The target is a bacterial EthD domain-containing protein.

Target sequence: MIKVLVAGKRKPGLSRHQMQHHALSVHADLVKSAPGFWQHCHRYVQNHVIGGFGLADGQLVTTDATDFDVVAEFWFDSTDSAMKAWTSDDYLNLLRPDELKIADSDAPFLMLYGTEHVIGGSDPAMRGSFS

Starting minibinder: MKFSEVKKDKNFVFLFIPAFELKGKFYGAIFFQNLKTGKIKVYVKAPVKKMSKSDRDELKELVKKWLKKQFGVTDADVRLFNPDDEDDDEV

In silico complex, binder last:
């Protein structure tokens, strides 16, 4: 199983709230209605950014390159499953056009592929329930 | 190198799939990086036999321009392929 993190910036002319509201309402409803995507994606989470910063060489990095608005998380069985989801007709014809209404396709973005390892938490039941 | 060969090659790591728009249609693209050289290969899923040469060339240019803007990459290997064909068309 792999986890994918996608960090994106809002389209010029939108406030952060406008972009995040659309993501949680319209876009989320479209994702729920996309069986070709859900056939491969096991879980989808939106992290709505409230703020952040970076440090490089002891200085704050607060440029537009680090000012993301939403960080999405996706779970797939493999990179092959992710490829199938993101080349599916439901993604290409339904989800991607809506993403372009709220995301700046020309701005810097971050896309990371990895394995999730839960080290602990206050709820012991969650340690053994991850697949 | 064909898409099927890169996908099996342990020297290549899958990076991500953005979609590119050309004339109201959306095309999925699959990115790989060679772990030894750092070079990027891109395979754009497209109905190559049904596209004009002009449209194929334009789509490749969109991807190359995007790679330059996002990553500063100027030497990426960008190819179109149709997974429904027995031959990977490399344009």

All structures and effects described here are computational predictions, and none is a lab measurement.

## Variant 1: G28I

The G28I mutant should bind the target less avidly than the starting design, which remains the baseline. Gly28, on the binder's second strand, only grazes target Thr87 and Leu92, and with isoleucine there the binder can no longer be placed reliably on the target. Glycine has no side chain, so a likely reading is that the spot has little room for one.

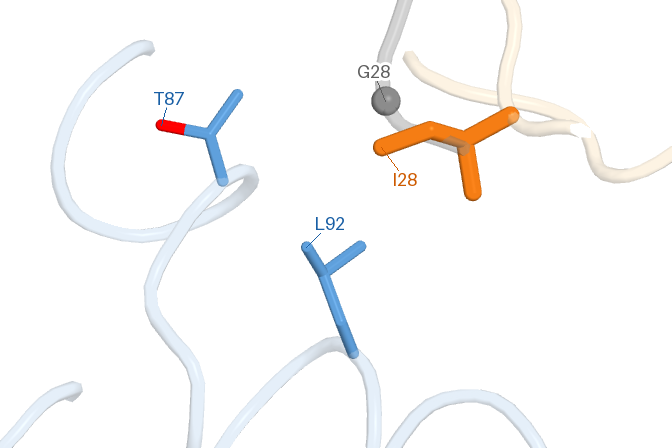
G28I beside target Thr87 and Leu92, with the old residue in gray, the new one in orange and target residues in blue. Only one of the repeated predictions is pictured each time, with dashes for its possible hydrogen bonds; a bond that most other predictions lack is treated as absent in the text.

## Variant 2: F26G

For the F26G variant, predicted binding deteriorates. Phe26, also on the binder's second strand, nestles against target Leu92, Arg96, Pro97 and Leu100, whereas the glycine version yields no convincing complex. Removing the ring probably leaves this largely hydrophobic patch uncovered, and may loosen the strand too.

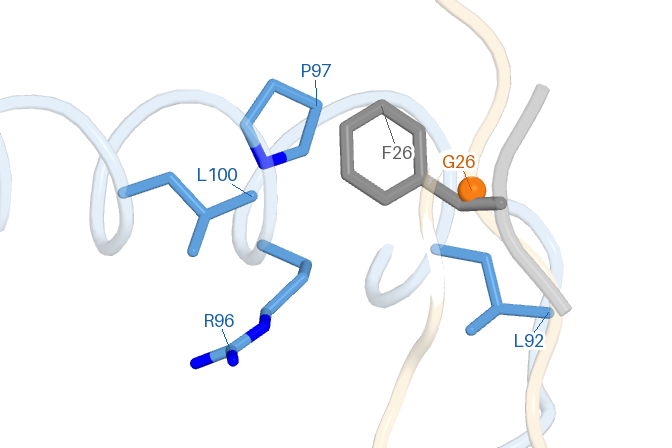
F26G with target Leu92, Arg96, Pro97 and Leu100.

## Variant 3: V6L

What V6L does to predicted binding is strengthen it, so Leu6 joins the baseline. Neither valine nor leucine at this position in the binder's first helix keeps contact with the target. Elsewhere, though, the backbone of binder Phe14 gains a hydrogen bond to target Tyr113. The larger side chain may adjust the binder's internal packing and so seat the first strand better.

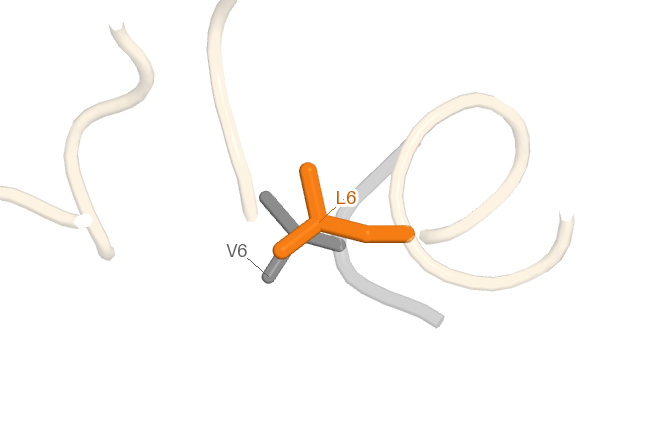
V6L, with no target residue close enough to be drawn.

## Variant 4: I30F

If you make I30F in this binder, binding is expected to go down. Both side chains rest against target Met83 and Thr87 from the second strand, but with phenylalanine, binder Lys45 loses its hydrogen bond to the Thr87 backbone. The bulkier ring may nudge the neighbouring interface out of position. Ile30 stays.

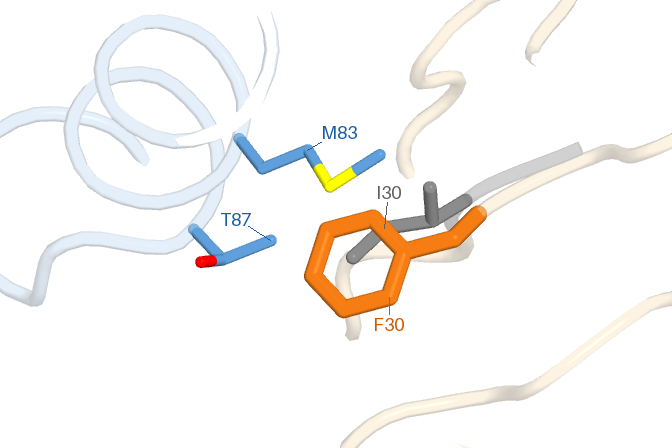
I30F next to target Met83 and Thr87.

## Variant 5: L15F

With L15F applied, modelled binding is greatly reduced. Leu15, on the binder's first strand, just brushes target Tyr113, yet phenylalanine leaves no dependable binding arrangement. Such a faint contact cannot explain the drop, though a rigid ring might crowd the interface or the binder's own fold.

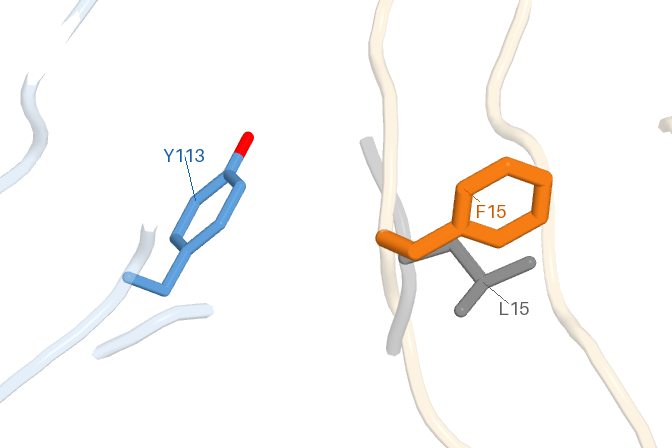
L15F alongside target Tyr113.

## Variant 6: G28T

The G28T variant shows far poorer predicted binding. The glancing approach of binder Gly28 to target Thr87 and Leu92 again gives way to an uncertain complex. Threonine is smaller and more polar than isoleucine, and both normally suit strands, which suggests that the trouble is having a side chain here in the first place.

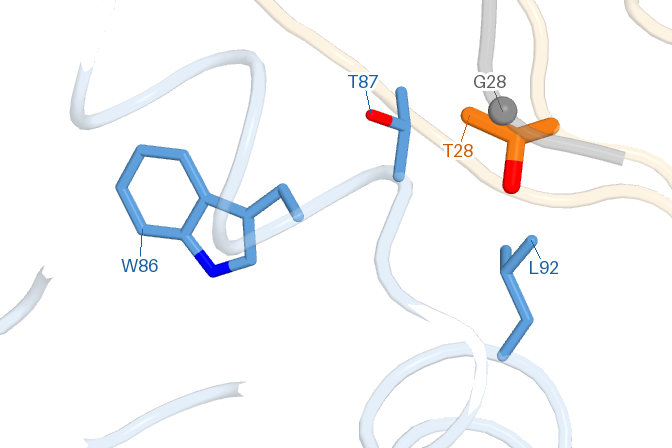
G28T with target Trp86, Thr87 and Leu92.

## Variant 7: Q70N

The Q70N mutant should bind about as well as the baseline, which keeps its glutamine. From the binder's second helix, Gln70 hydrogen-bonds to the backbone of target Asp106. Asparagine carries the same amide on a shorter arm and hardly reaches that loop residue, so the bond appears to contribute little.

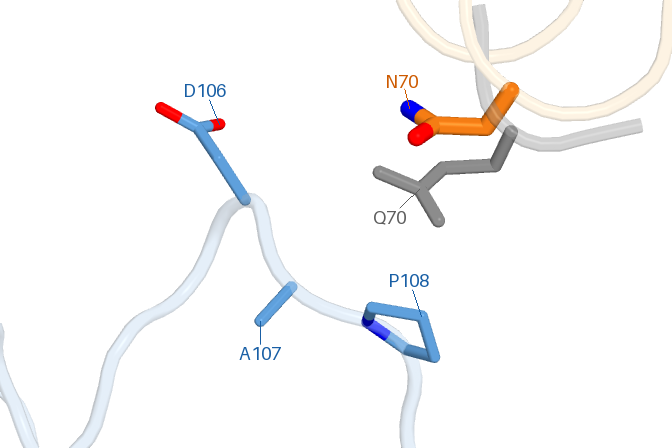
Q70N near target Asp106, Ala107 and Pro108.

## Variant 8: P18Y

For the P18Y variant, computed binding improves, and the change is carried forward. Pro18, on the binder's first strand, has no lasting contact with the target. Tyrosine lies against target Phe109 and hydrogen-bonds to Arg96 and the backbone of Ser105. A ring tipped with a hydroxyl seems well matched to this mix of aromatic and polar partners, and losing proline may also make the strand more regular.

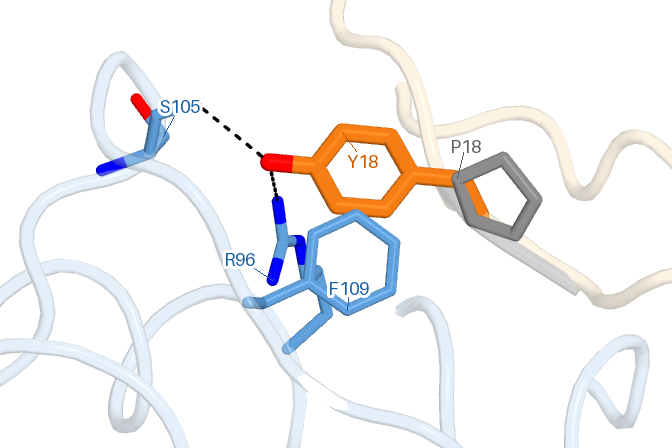
P18Y among target Arg96, Ser105 and Phe109.

## Variant 9: K45M

What K45M does to predicted binding is weaken it sharply. Lys45, on the binder's third strand, both leans on target Thr87 and hydrogen-bonds to its backbone. Methionine is similarly long and preserves the packing, but has neither a charge nor a hydrogen bond donor. That points to lysine's amino group as the valuable part.

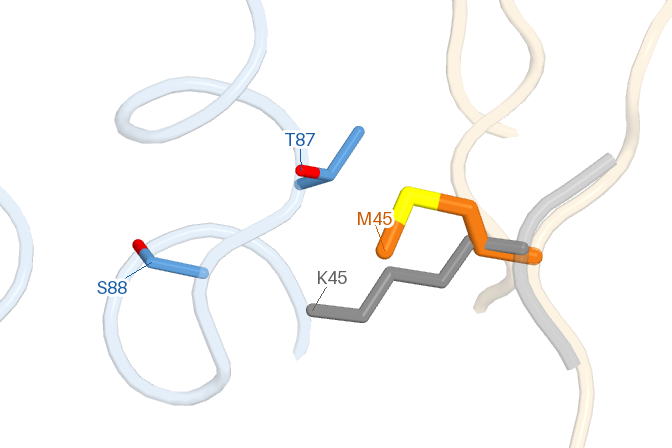
K45M beside target Thr87 and Ser88.

## Variant 10: E58D

If you make E58D, predicted binding more or less stays put, and the baseline is unchanged. Neither acid engages the target from this site on the binder's second helix. Shortening the side chain while keeping its charge presumably alters little at the interface.

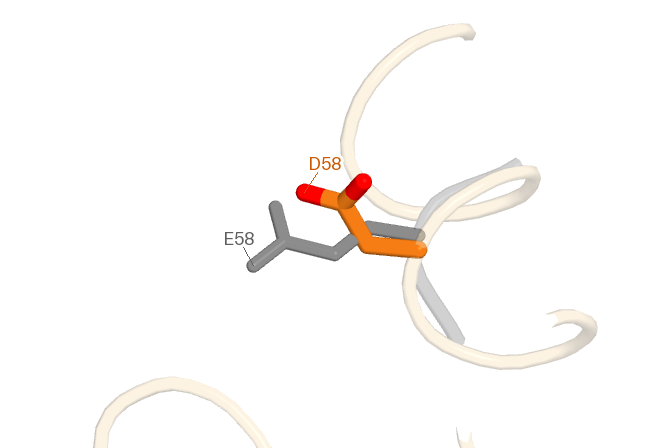
E58D, with no target residue near enough to show.

## Variant 11: F32V

With F32V applied, binding is expected to be reduced. Phe32, on the binder's second strand, presses against target Met83, and valine loses that contact. Binder Phe3 now meets Met83, apparently without making up the difference. Aromatic rings pair well with methionine's polarizable sulfur, which may be why phenylalanine suits this site.

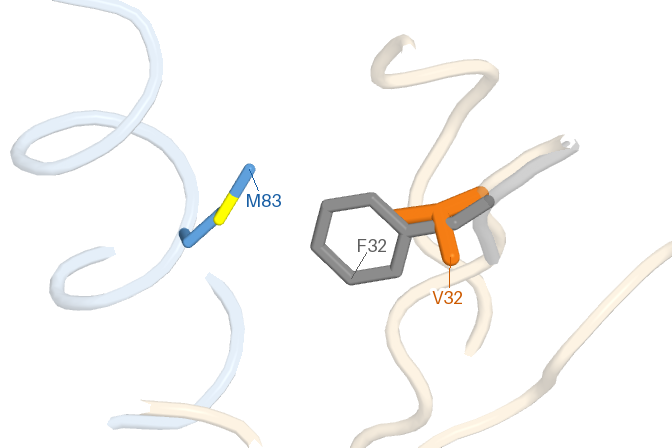
F32V with target Met83.

## Variant 12: P83Y

The P83Y variant shows better modelled binding and becomes the baseline, with V6L and P18Y retained. Binder Pro83 sits in a loop and makes no consistent target contact, while tyrosine reaches target Met83 and Lys84. Its broad ring plausibly covers more of the methionine and the hydrocarbon stretch of the lysine, extending the interface.

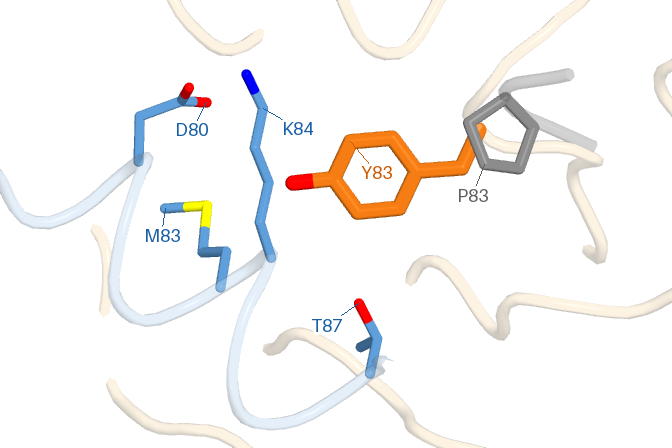
Binder change P83Y with target Asp80, Met83, Lys84 and Thr87.

## Variant 13: K45N

The K45N mutant should bind less avidly than the baseline. Like lysine, asparagine sits against target Thr87 and hydrogen-bonds to its backbone, and binder Tyr83 even gains a hydrogen bond to target Asp80. The contacts therefore don't explain the loss. Keeping the Thr87 bond may be why it is milder than with methionine, while lysine's charge, missing from both replacements, may matter as well.

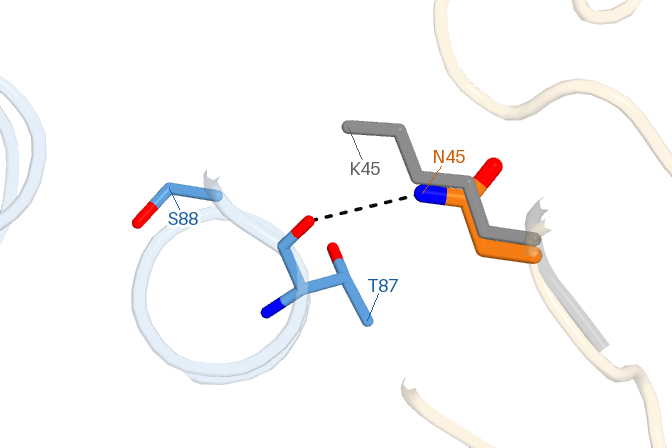
K45N next to target Thr87 and Ser88.

## Variant 14: F26T

For the F26T variant, binding is predicted to deteriorate. Threonine still contacts target Leu92 and Arg96 and adds a hydrogen bond to the Leu92 backbone, but it gives up the ring's contacts with Pro97 and Leu100. Together with the glycine result, this suggests that spanning the whole patch is worth more than an extra polar bond.

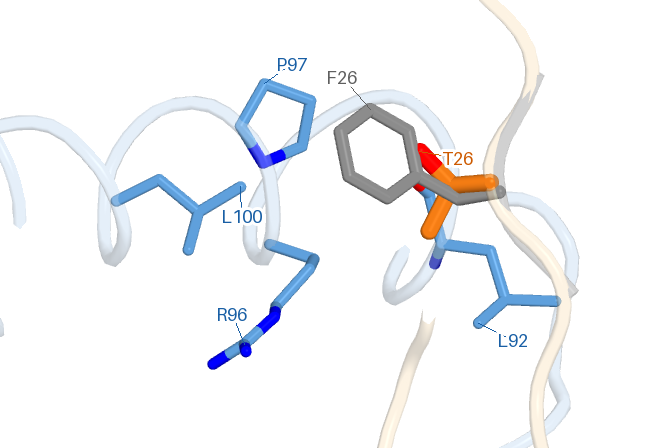
F26T alongside target Leu92, Arg96, Pro97 and Leu100.

## Variant 15: F32I

What F32I does to computed binding is weaken it. Isoleucine is larger than valine but likewise fails to hold the contact that binder Phe32 makes with target Met83. A new contact between binder Tyr83 and target Thr87 does not rescue it. Hydrophobicity alone seems insufficient without the ring's reach or shape.

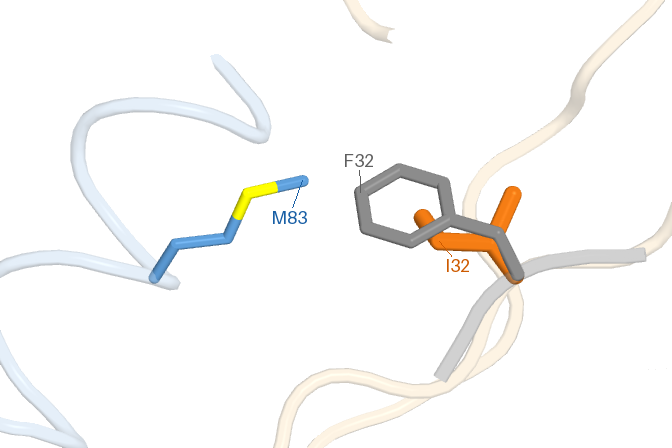
F32I with target Met83.

## Variant 16: I17L

If you make I17L, expected binding stays roughly where it is, so the baseline keeps Ile17. From the binder's first strand, isoleucine touches target Met83 and Trp86. Leucine touches these plus Ala82 and Met111, and binder Tyr83 picks up target Thr87. Both isomers probably fill this hydrophobic site adequately, and additional contacts need not mean a better design.

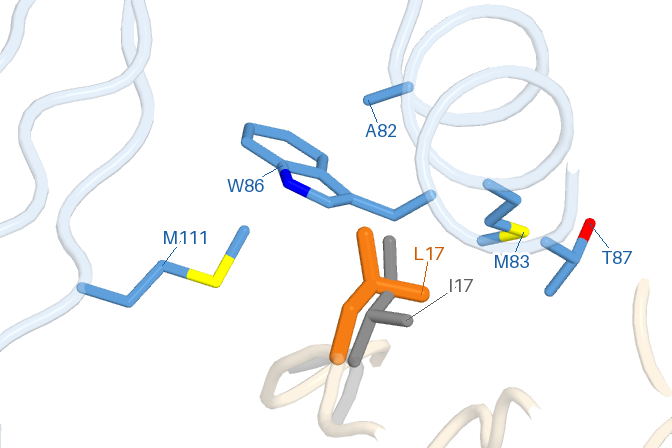
I17L among target Ala82, Met83, Trp86, Thr87 and Met111.

## Variant 17: G28Y

With G28Y applied, predicted binding is severely reduced. Where binder Gly28 skims target Thr87 and Leu92, tyrosine leaves the complex without a trustworthy geometry. Aliphatic, small polar and aromatic replacements have now all lost ground, which fits a shortage of space better than a preference for any particular chemistry.

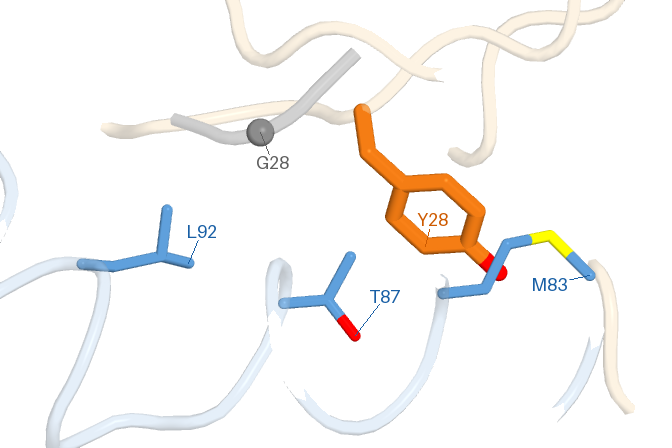
G28Y near target Met83, Thr87 and Leu92.

## Variant 18: L15M

The L15M variant shows essentially unchanged predicted binding and is not carried forward. Methionine makes the same marginal contact with target Tyr113 as leucine does. Its flexible chain can presumably adapt to a space that phenylalanine's rigid ring cannot.

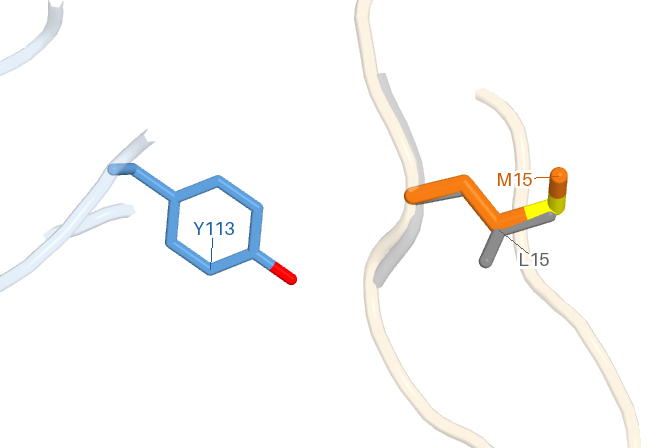
L15M beside target Tyr113.

## The resulting design and what the target wants

The best design is V6L+P18Y+P83Y, which is predicted to bind far better than the starting minibinder and has a confidently modelled interface.

Final sequence: MKFSELKKDKNFVFLFIYAFELKGKFYGAIFFQNLKTGKIKVYVKAPVKKMSKSDRDELKELVKKWLKKQFGVTDADVRLFNYDDEDDDEV

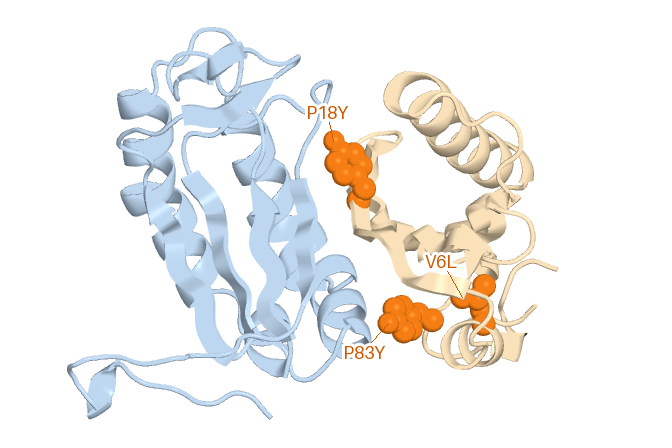
The final complex, with the target in pale blue, the binder in pale orange and the V6L+P18Y+P83Y side chains as orange spheres.

The predictions favor a binder that covers the nonpolar surfaces of the target's helices. Binder position 26 wants a large hydrophobic side chain such as phenylalanine to span target Leu92, Arg96, Pro97 and Leu100. Around target Met83, the preferred binder residues are phenylalanine at 32, isoleucine at 30, isoleucine or leucine at 17, and tyrosine at 83. Binder Phe14 also contacts that methionine, along with target Thr79 and Tyr113, though it is never varied.

Among polar contacts, the predictions favor binder Lys45 at the backbone of target Thr87, and binder Tyr18 bonding to target Arg96 and Ser105 while its ring meets Phe109. The hydrogen bond from binder Gln70 looks dispensable. The final model also has salt bridges from binder Lys7 to target Asp80 and from binder Lys69 to target Asp106, whose value is untested. Off the contact surface, leucine is preferred to valine at binder position 6.

For the best predicted binding, avoid shrinking the binder's Phe26 or Phe32, putting phenylalanine at 15 or 30, or trading Lys45 for a neutral residue. Keep glycine at 28, where every side chain tried disrupts the modelled complex.